The target was a DUF6957 domain-containing protein from Pseudomonas.

Target sequence: MDVKELVGQAWDALYSEGTPMPGCQLAEAEAVIEVQRRFPRKPYCLVRQWALIDLECPAAALTLIERSGRRPTVVFAHCIVSDSAHRGPPGNWIRSTFEVSRDDSAGLFESRNTVYVLLGPGTRRTAPLGVVMSIH

Starting antibody Fv, numbered sequentially along each chain: VH: QVQLVQSGAEVKKPGASVKVSCKASGYIYTGSGINWMRQAPGQGLEWMGWINLNNGVTTYADKFQGRVTFTLDTSISTAYMELSRLRSDDTAVYYCARTEGGLPFFQYWGQGTLVTVSS VL: DVVMTQSPLSLPVTLGQPASISCRSSQSDDDLFGDYSRHWYLQKPGQSPQLLIYLGSNRLSGVPDRFSGSGSGTDFTLKISRVEAEDVGVYYCMQALGGRYTFGQGTKLEIK

Computed backbone of the complex, before any changes:
Amino acid sequence: MDVKELVGQAWDALYSEGTPMPGCQLAEAEAVIEVQRRFPRKPYCLVRQWALIDLECPAAALTLIERSGRRPTVVFAHCIVSDSAHRGPPGNWIRSTFEVSRDDSAGLFESRNTVYVLLGPGTRRTAPLGVVMSIH
Amino acid sequence: QVQLVQSGAEVKKPGASVKVSCKASGYIYTGSGINWMRQAPGQGLEWMGWINLNNGVTTYADKFQGRVTFTLDTSISTAYMELSRLRSDDTAVYYCARTEGGLPFFQYWGQGTLVTVSS
Amino acid sequence: DVVMTQSPLSLPVTLGQPASISCRSSQSDDDLFGDYSRHWYLQKPGQSPQLLIYLGSNRLSGVPDRFSGSGSGTDFTLKISRVEAEDVGVYYCMQALGGRYTFGQGTKLEIK
Repeated sequence: MDVKELVGQAWDALYSEGTPMPGCQLAEAEAVIEVQRRFPRKPYCLVRQWALIDLECPAAALTLIERSGRRPTVVFAHCIVSDSAHRGPPGNWIRSTFEVSRDDSAGLFESRNTVYVLLGPGTRRTAPLGVVMSIH
Repeated sequence: QVQLVQSGAEVKKPGASVKVSCKASGYIYTGSGINWMRQAPGQGLEWMGWINLNNGVTTYADKFQGRVTFTLDTSISTAYMELSRLRSDDTAVYYCARTEGGLPFFQYWGQGTLVTVSS
Repeated sequence: DVVMTQSPLSLPVTLGQPASISCRSSQSDDDLFGDYSRHWYLQKPGQSPQLLIYLGSNRLSGVPDRFSGSGSGTDFTLKISRVEAEDVGVYYCMQALGGRYTFGQGTKLEIK
């Protein structure tokens, strides 16, 4: 694999156009109340400028993800608004682990350890598993 | 083709500072950062931190926080590492290396700069 | 703090024989695909380190196919199927985690 090609694919995963999605329509304070109501014992992270990334997986990788009780989808966001566990620096990007559950109407994405609140409009796109997992 | 060329060897006394330069040949603004490593004689590689080429934000390894400063001069395609309050165990070869496109590995390395700290 | 432990630290090998280097991390980025944060470098005598394997198993262009990387979770391995004289040097594993990088201690490969 040419590293230049990998760099281009990583750029596309992070910045390409995707299908628009409305996300969570609540104001930030209301969104915090709603996520705490739905997931009272789980850390949450409010994000903007987000994308749902459906992962193109080889069959073996898909099997591993599904056996773990998850789906081959992650969230990437360019803007952390707040993180109840203070895990990432403000103003930095974040990539979730694989989807446990998702409520598109409420703009909620549950990973194993975190519920992401997808504030305002975002996008949905597809990218290769290996490319997305290589991005830090 | 990317090349990283570092400044020449230096000899310093304890308590002094050293500033090592790393100039990119064939200047490319596609990468995400310049990382700095060091290697004491007969020892392994040690990561010191990096500077983001897009926004100038620095991350320093905990061991060097407060003693090291990374800067950029984009007009001459050059990154700098300055290490202050030198002591004899700072004697090492210092390397710069470049990440590309947010990918977390170092394809391009400078040639290394020997810094000797002796009393 | 991430700690990277390489084994062995010294590896004398007869030409043409296989070699294997292990690296263990105290932490992993993802329990399924941790190899995507693992990389291998070779530092030949008197030279800067050079990238061999990136993202667990990908050989950089020009690296011979006798080199292979594998592993999962916190454990990963570099293998050389038949050691050649040009393979002499110190091998380092590296993990990228949370925007920080950690090298193993290095494994010195020598021809006996």

All structures and binding effects here were predicted by computation, and none was measured in an experiment.

The first design combined heavy-chain p.Leu103Val with light-chain p.Tyr36Phe. The CDR-H3 leucine had rested against target Leu6, Val7 and Ser134, and the CDR-L1 tyrosine against target Gly130 and Met133. The calculation disfavored the pair, so the starting Fv remained the reference, meaning the best design so far. No reliable pose emerged. Valine may have been too short to reach the target helix, though its effect was not isolated.

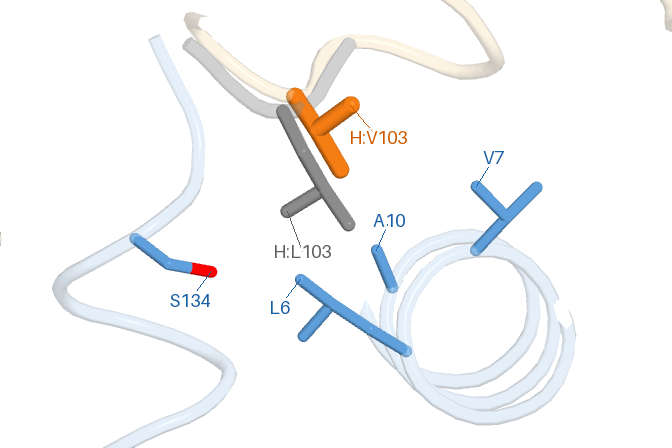
Heavy-chain p.Leu103Val beside target Leu6, Val7, Ala10 and Ser134, with the old side chain gray, the new one orange and target residues blue. Here and below, any dashes link polar atoms that lie close in one sampled model; the description keeps to bonds found in a majority of the models.

Next came light-chain p.Leu60Trp and p.Ala96Thr. The CDR-L2 leucine had only grazed target Val3, while the CDR-L3 alanine had sat against target His136. This design came out behind in the prediction and could not be placed with confidence. Both substitutions added bulk, so crowding at either site was a possible cause.

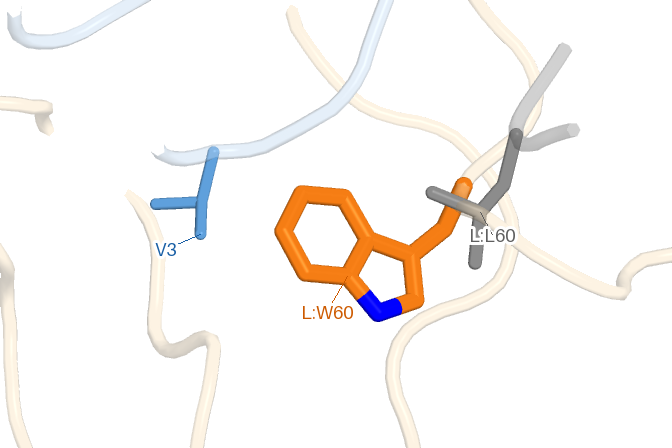
Light-chain p.Leu60Trp near target Val3.

Heavy-chain p.Gly101Ile and p.Phe105Arg, both in CDR-H3, were tried with light-chain p.Leu32Phe in CDR-L1. On the target, the glycine had brushed Val7 and Ala10, the phenylalanine had covered Val3 and Leu6, and the leucine had met Ile65 and Phe98. The combination was disfavored by the calculation, and its pose was uncertain. Placing a charged arginine against nonpolar side chains could have been costly, but the other substitutions may also have contributed.

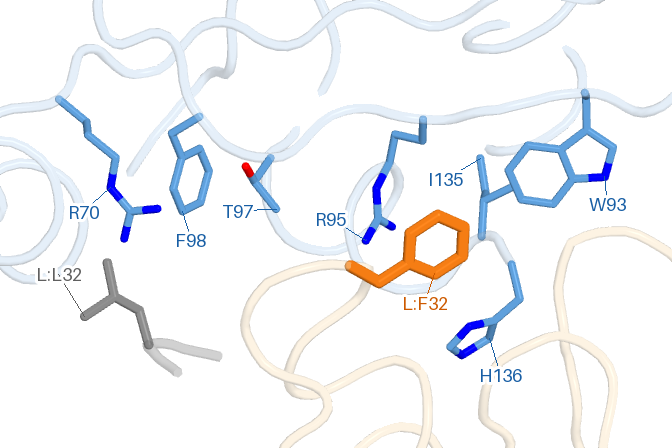
Light-chain p.Leu32Phe, laid onto the reference pose, near target Arg70, Trp93, Phe98 and Ile135.

Another design joined heavy-chain p.Gly31Asn to light-chain p.Asp31Glu and p.Tyr36Phe. The CDR-H1 glycine had lacked a steady partner, the CDR-L1 aspartate had formed salt bridges with target Arg70 and Arg112, and the tyrosine had touched target Gly130 and Met133. The prediction came out about level, and the reference stayed. The asparagine lay against target Tyr15 and hydrogen-bonded to it, and heavy-chain Val57 reached target Pro89. However, the glutamate lost the salt bridges and the phenylalanine kept only target Gly130, so gains and losses may have cancelled.

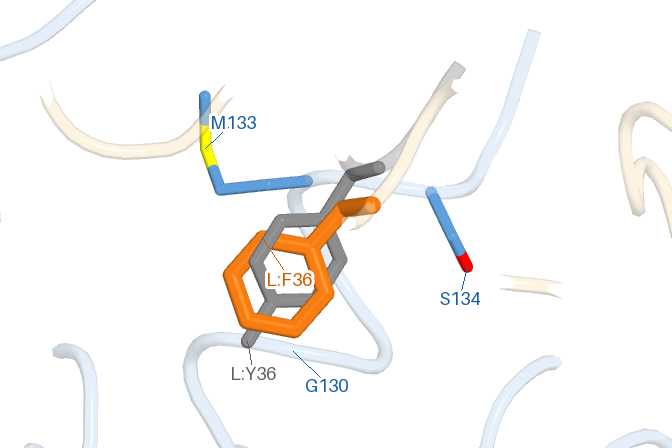
Light-chain p.Tyr36Phe with target Gly130, Met133 and Ser134.

Heavy-chain p.Gly101Phe alone replaced the glycine that had skimmed target Val7 and Ala10. The calculation showed no real preference, and the substitution was not kept. Without a dependable pose, the contacts could not explain why so much added bulk made so little difference.

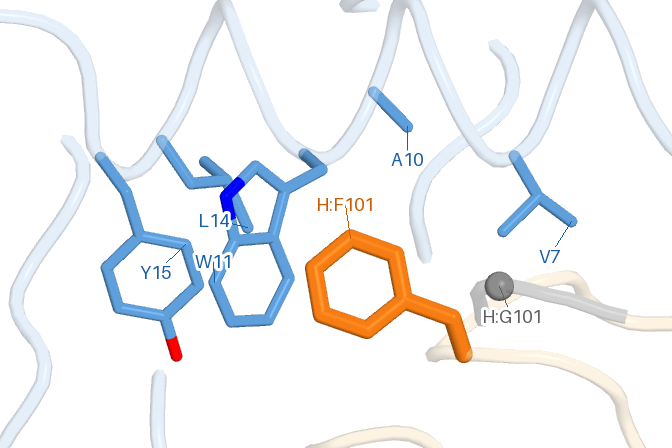
Heavy-chain p.Gly101Phe near target Val7, Ala10, Trp11, Leu14 and Tyr15.

Heavy-chain p.Glu100Asp and p.Phe105Tyr then accompanied light-chain p.Ser37Asn. The CDR-H3 glutamate had made marginal contact with target Val7, as had the CDR-L1 serine with target His136, while the phenylalanine had leaned on target Val3 and Leu6. The prediction put this design behind the reference. Its binding mode was unresolved, leaving no way to apportion the loss.

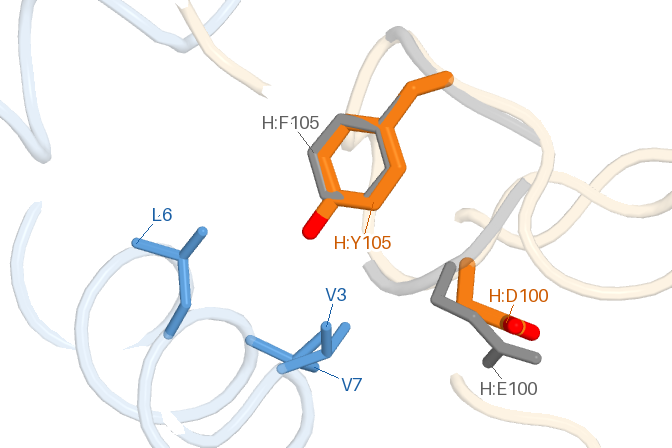
Heavy-chain p.Phe105Tyr and p.Glu100Asp, laid onto the reference pose, near target Val3, Leu6 and Val7.

Heavy-chain p.Phe105Tyr was also tried by itself, adding just a hydroxyl to the ring that had faced target Val3 and Leu6. That was enough for the calculation to disfavor it. There was no trustworthy pose, but a reasonable inference was that this nonpolar patch offered the hydroxyl too little room or no hydrogen bond to replace those with water.

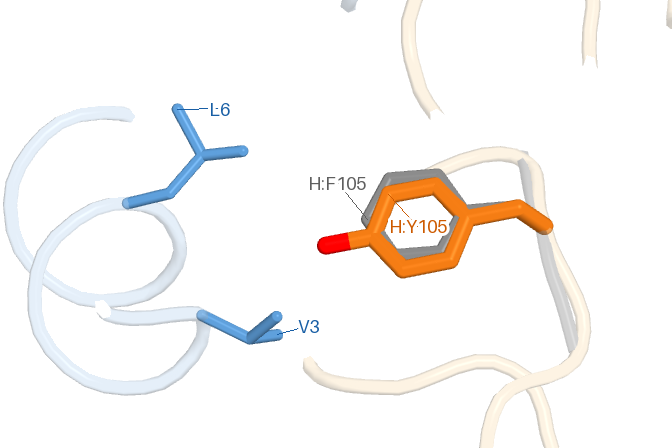
Heavy-chain p.Phe105Tyr, overlaid on the reference pose, beside target Val3 and Leu6.

Heavy-chain p.Gly102Asp and p.Gln107Asp put acidic side chains into CDR-H3. The glycine had lightly touched target His136, and the glutamine had lain against target Val3. The pair came out behind in the prediction, with no settled pose. The cost of stripping water from carboxylates near a largely hydrophobic surface was one plausible reason.

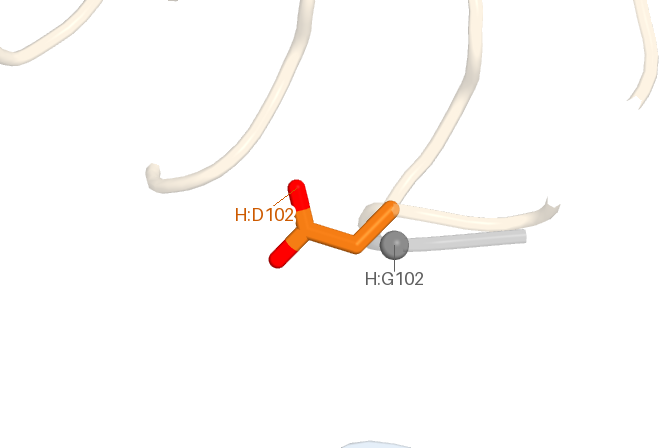
Heavy-chain p.Gly102Asp, laid onto the reference pose, with no target residue close enough to draw.

Heavy-chain p.Thr30Pro in CDR-H1 was paired with light-chain p.Gly34Pro in CDR-L1. Neither original residue had held a steady target contact. The calculation favored this design by a large margin, and it became the reference. Heavy-chain Pro30 nestled against target Trp11 and Tyr15, whereas light-chain Pro34 still had no consistent partner. Salt bridges from light-chain Asp29 to target Arg95 and from light-chain Asp31 to target Arg70 disappeared. Proline sits well on aromatic rings and restricts the backbone, so new packing and stiffer loops might both have helped, but neither substitution was tested alone.

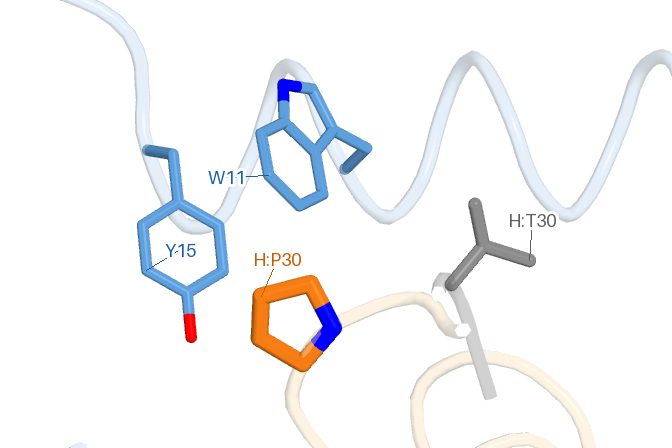
Heavy-chain p.Thr30Pro beside target Trp11 and Tyr15, with the old binder laid onto the new pose.

On that background came heavy-chain p.Gly102Ser and light-chain p.Leu32Trp. The glycine had by then formed a backbone-to-backbone hydrogen bond with target His136, and the leucine had contacted target Leu64, Ile65 and Phe98. This design fell behind in the prediction and was dropped. Serine preserved the hydrogen bond and reached target Ile135, but tryptophan found no steady contact. Elsewhere, heavy-chain Glu100 gained target Val3 and light-chain Tyr101 gained target His136, while heavy-chain Pro30 and Leu103 lost target Tyr15 and Ser134, respectively. Tryptophan may have been too large for the leucine's site.

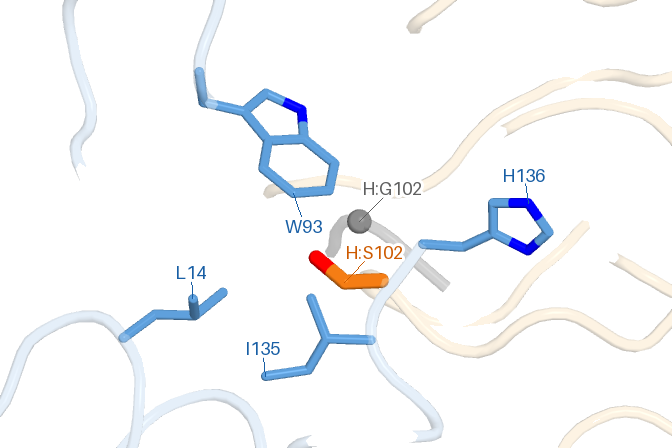
Heavy-chain p.Gly102Ser with target Leu14, Trp93, Ile135 and His136.

The following design carried heavy-chain p.Pro104Ala and p.Phe105Met in CDR-H3, plus light-chain p.Leu55Val in CDR-L2. On the target, the proline had contacted His136, the phenylalanine Val3 and Leu6, and the leucine Ser134. It came out ahead in the prediction, and all three substitutions entered the reference. Alanine retained target His136, methionine kept only target Val3, and valine just grazed target Leu6 and Ser134. Heavy-chain Tyr29 picked up target Gly8, and heavy-chain Ser32 and Trp50 met target Trp93, although heavy-chain Pro30 lost target Tyr15. The changed side chains' own contacts did not explain the gain, which might have reflected a small repositioning of the Fv.

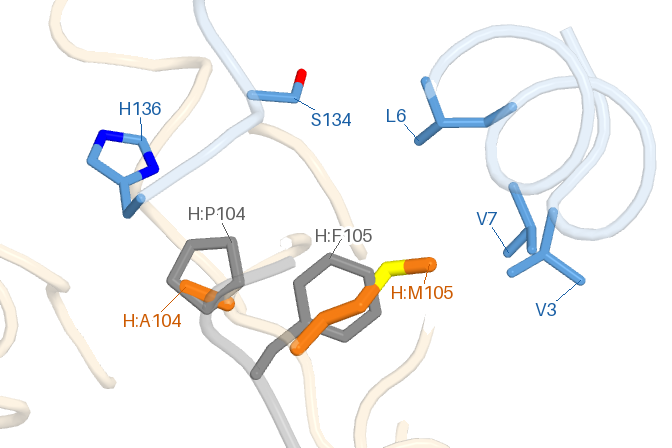
Heavy-chain p.Phe105Met and p.Pro104Ala near target Val3, Leu6, Val7, Ser134 and His136.

Heavy-chain p.Gly102Phe was then made alone, at the glycine whose backbone had bonded to that of target His136. Favored by the calculation, it became the new reference. The hydrogen bond survived, and the ring settled among target Leu14, Tyr15, Phe76, Trp93 and Ile135. Heavy-chain Tyr29, Ser32 and Glu100 lost contact with target Gly8, Trp93 and Val7, respectively. Filling a hydrophobic pocket probably outweighed those losses. That reading also fitted the earlier serine and aspartate, both small and polar, although each had come with another substitution.

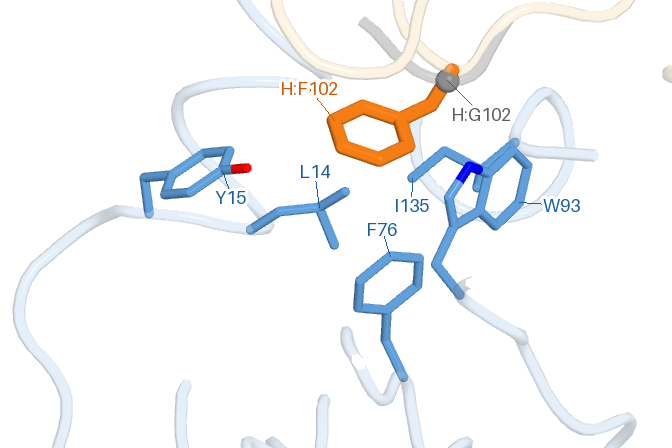
Heavy-chain p.Gly102Phe among target Leu14, Tyr15, Phe76, Trp93 and Ile135.

One position along, heavy-chain p.Leu103Phe enlarged the residue that had rested on target Leu6, Val7 and Ser134. The prediction was essentially unchanged, so leucine stayed. The ring kept those partners and added target Ala10 and Ile135. Light-chain Asp30 also gained a salt bridge to target Arg70 and a hydrogen bond to target Thr97, and light-chain Leu32 reached the same arginine. These additions brought no computed advantage, perhaps because leucine already covered the site adequately.

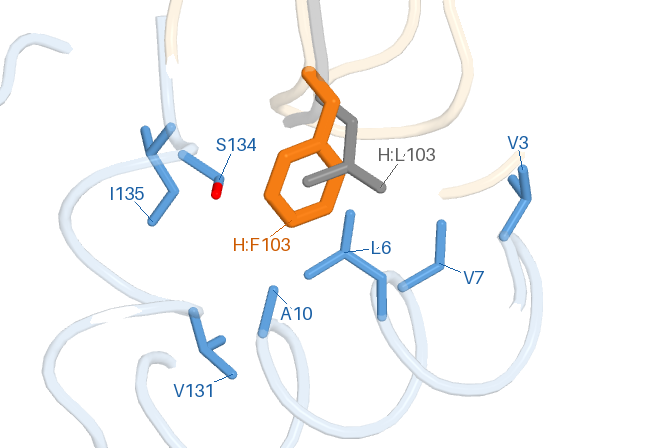
Heavy-chain p.Leu103Phe beside target Leu6, Val7, Ala10, Ser134 and Ile135.

Heavy-chain p.Ala104Pro and p.Met105Phe restored the starting residues there, alongside light-chain p.Gly98Gln in CDR-L3. In the reference, the alanine had contacted target His136, the methionine had scarcely reached target Val3, and the glycine had lacked a stable partner. The calculation neither favored nor disfavored this design, and it was not adopted. Proline met target His136, phenylalanine sat on target Val3, and glutamine brushed target Arg87 and His136. The backbone hydrogen bond to that histidine passed from heavy-chain Phe102 to light-chain Gly99, and light-chain Ala96 lost touch with it. Light-chain Asp30 gained a salt bridge to target Arg112. The tie suggested that heavy-chain Ala104 and Met105 were dispensable, unless the glutamine had compensated for their removal.

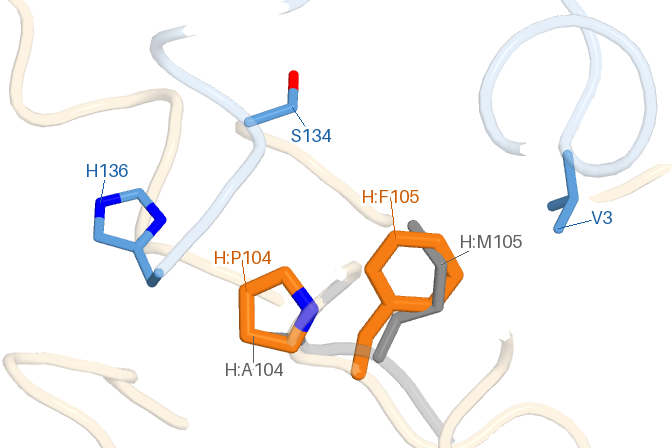
Heavy-chain p.Ala104Pro and p.Met105Phe with target Val3, Ser134 and His136.

The best design overall carried heavy-chain p.Thr30Pro, p.Gly102Phe, p.Pro104Ala and p.Phe105Met with light-chain p.Gly34Pro and p.Leu55Val. It came out far ahead of the starting Fv in the prediction, with a confidently modelled interface.

Its sequence: VH: QVQLVQSGAEVKKPGASVKVSCKASGYIYPGSGINWMRQAPGQGLEWMGWINLNNGVTTYADKFQGRVTFTLDTSISTAYMELSRLRSDDTAVYYCARTEGFLAMFQYWGQGTLVTVSS VL: DVVMTQSPLSLPVTLGQPASISCRSSQSDDDLFPDYSRHWYLQKPGQSPQLLIYVGSNRLSGVPDRFSGSGSGTDFTLKISRVEAEDVGVYYCMQALGGRYTFGQGTKLEIK

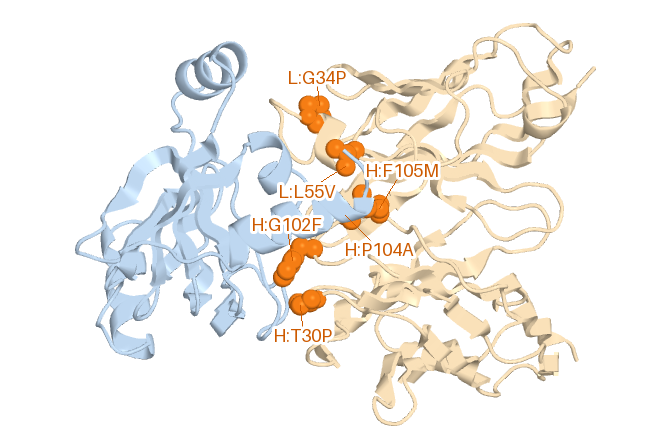
The whole final complex, with the target pale blue, the binder pale orange and side chains that differ from the start as orange spheres.

Taken together, the predictions favored a mostly hydrophobic interface built around CDR-H3. The clearest preference was for phenylalanine at heavy-chain 102, filling the pocket around target Phe76 and Trp93 while its backbone bonded to target His136. Heavy-chain 103 accepted leucine or phenylalanine against target Leu6 and Val7. Prolines at heavy-chain 30 and light-chain 34 were favored as a pair.

In the best model, light-chain Leu32 and Phe33 covered target Leu64, Ile65 and Phe98, light-chain Tyr36 lay on target Gly130 and Met133, and small residues, including heavy-chain Ala104 and light-chain Ala96, flanked target His136. Heavy-chain Asn52 and Asn55 supplied hydrogen bonds to target Asn92 and Gly91, and light-chain Tyr54 to the target's N-terminal backbone, whereas the starting salt bridges appeared expendable.

The calculation argued directly against tyrosine at heavy-chain 105. With less certainty, since they appeared only in combinations, it also argued against charges at heavy-chain 102, 105 and 107, valine at heavy-chain 103, and bulkier residues at light-chain 32, 60 and 96.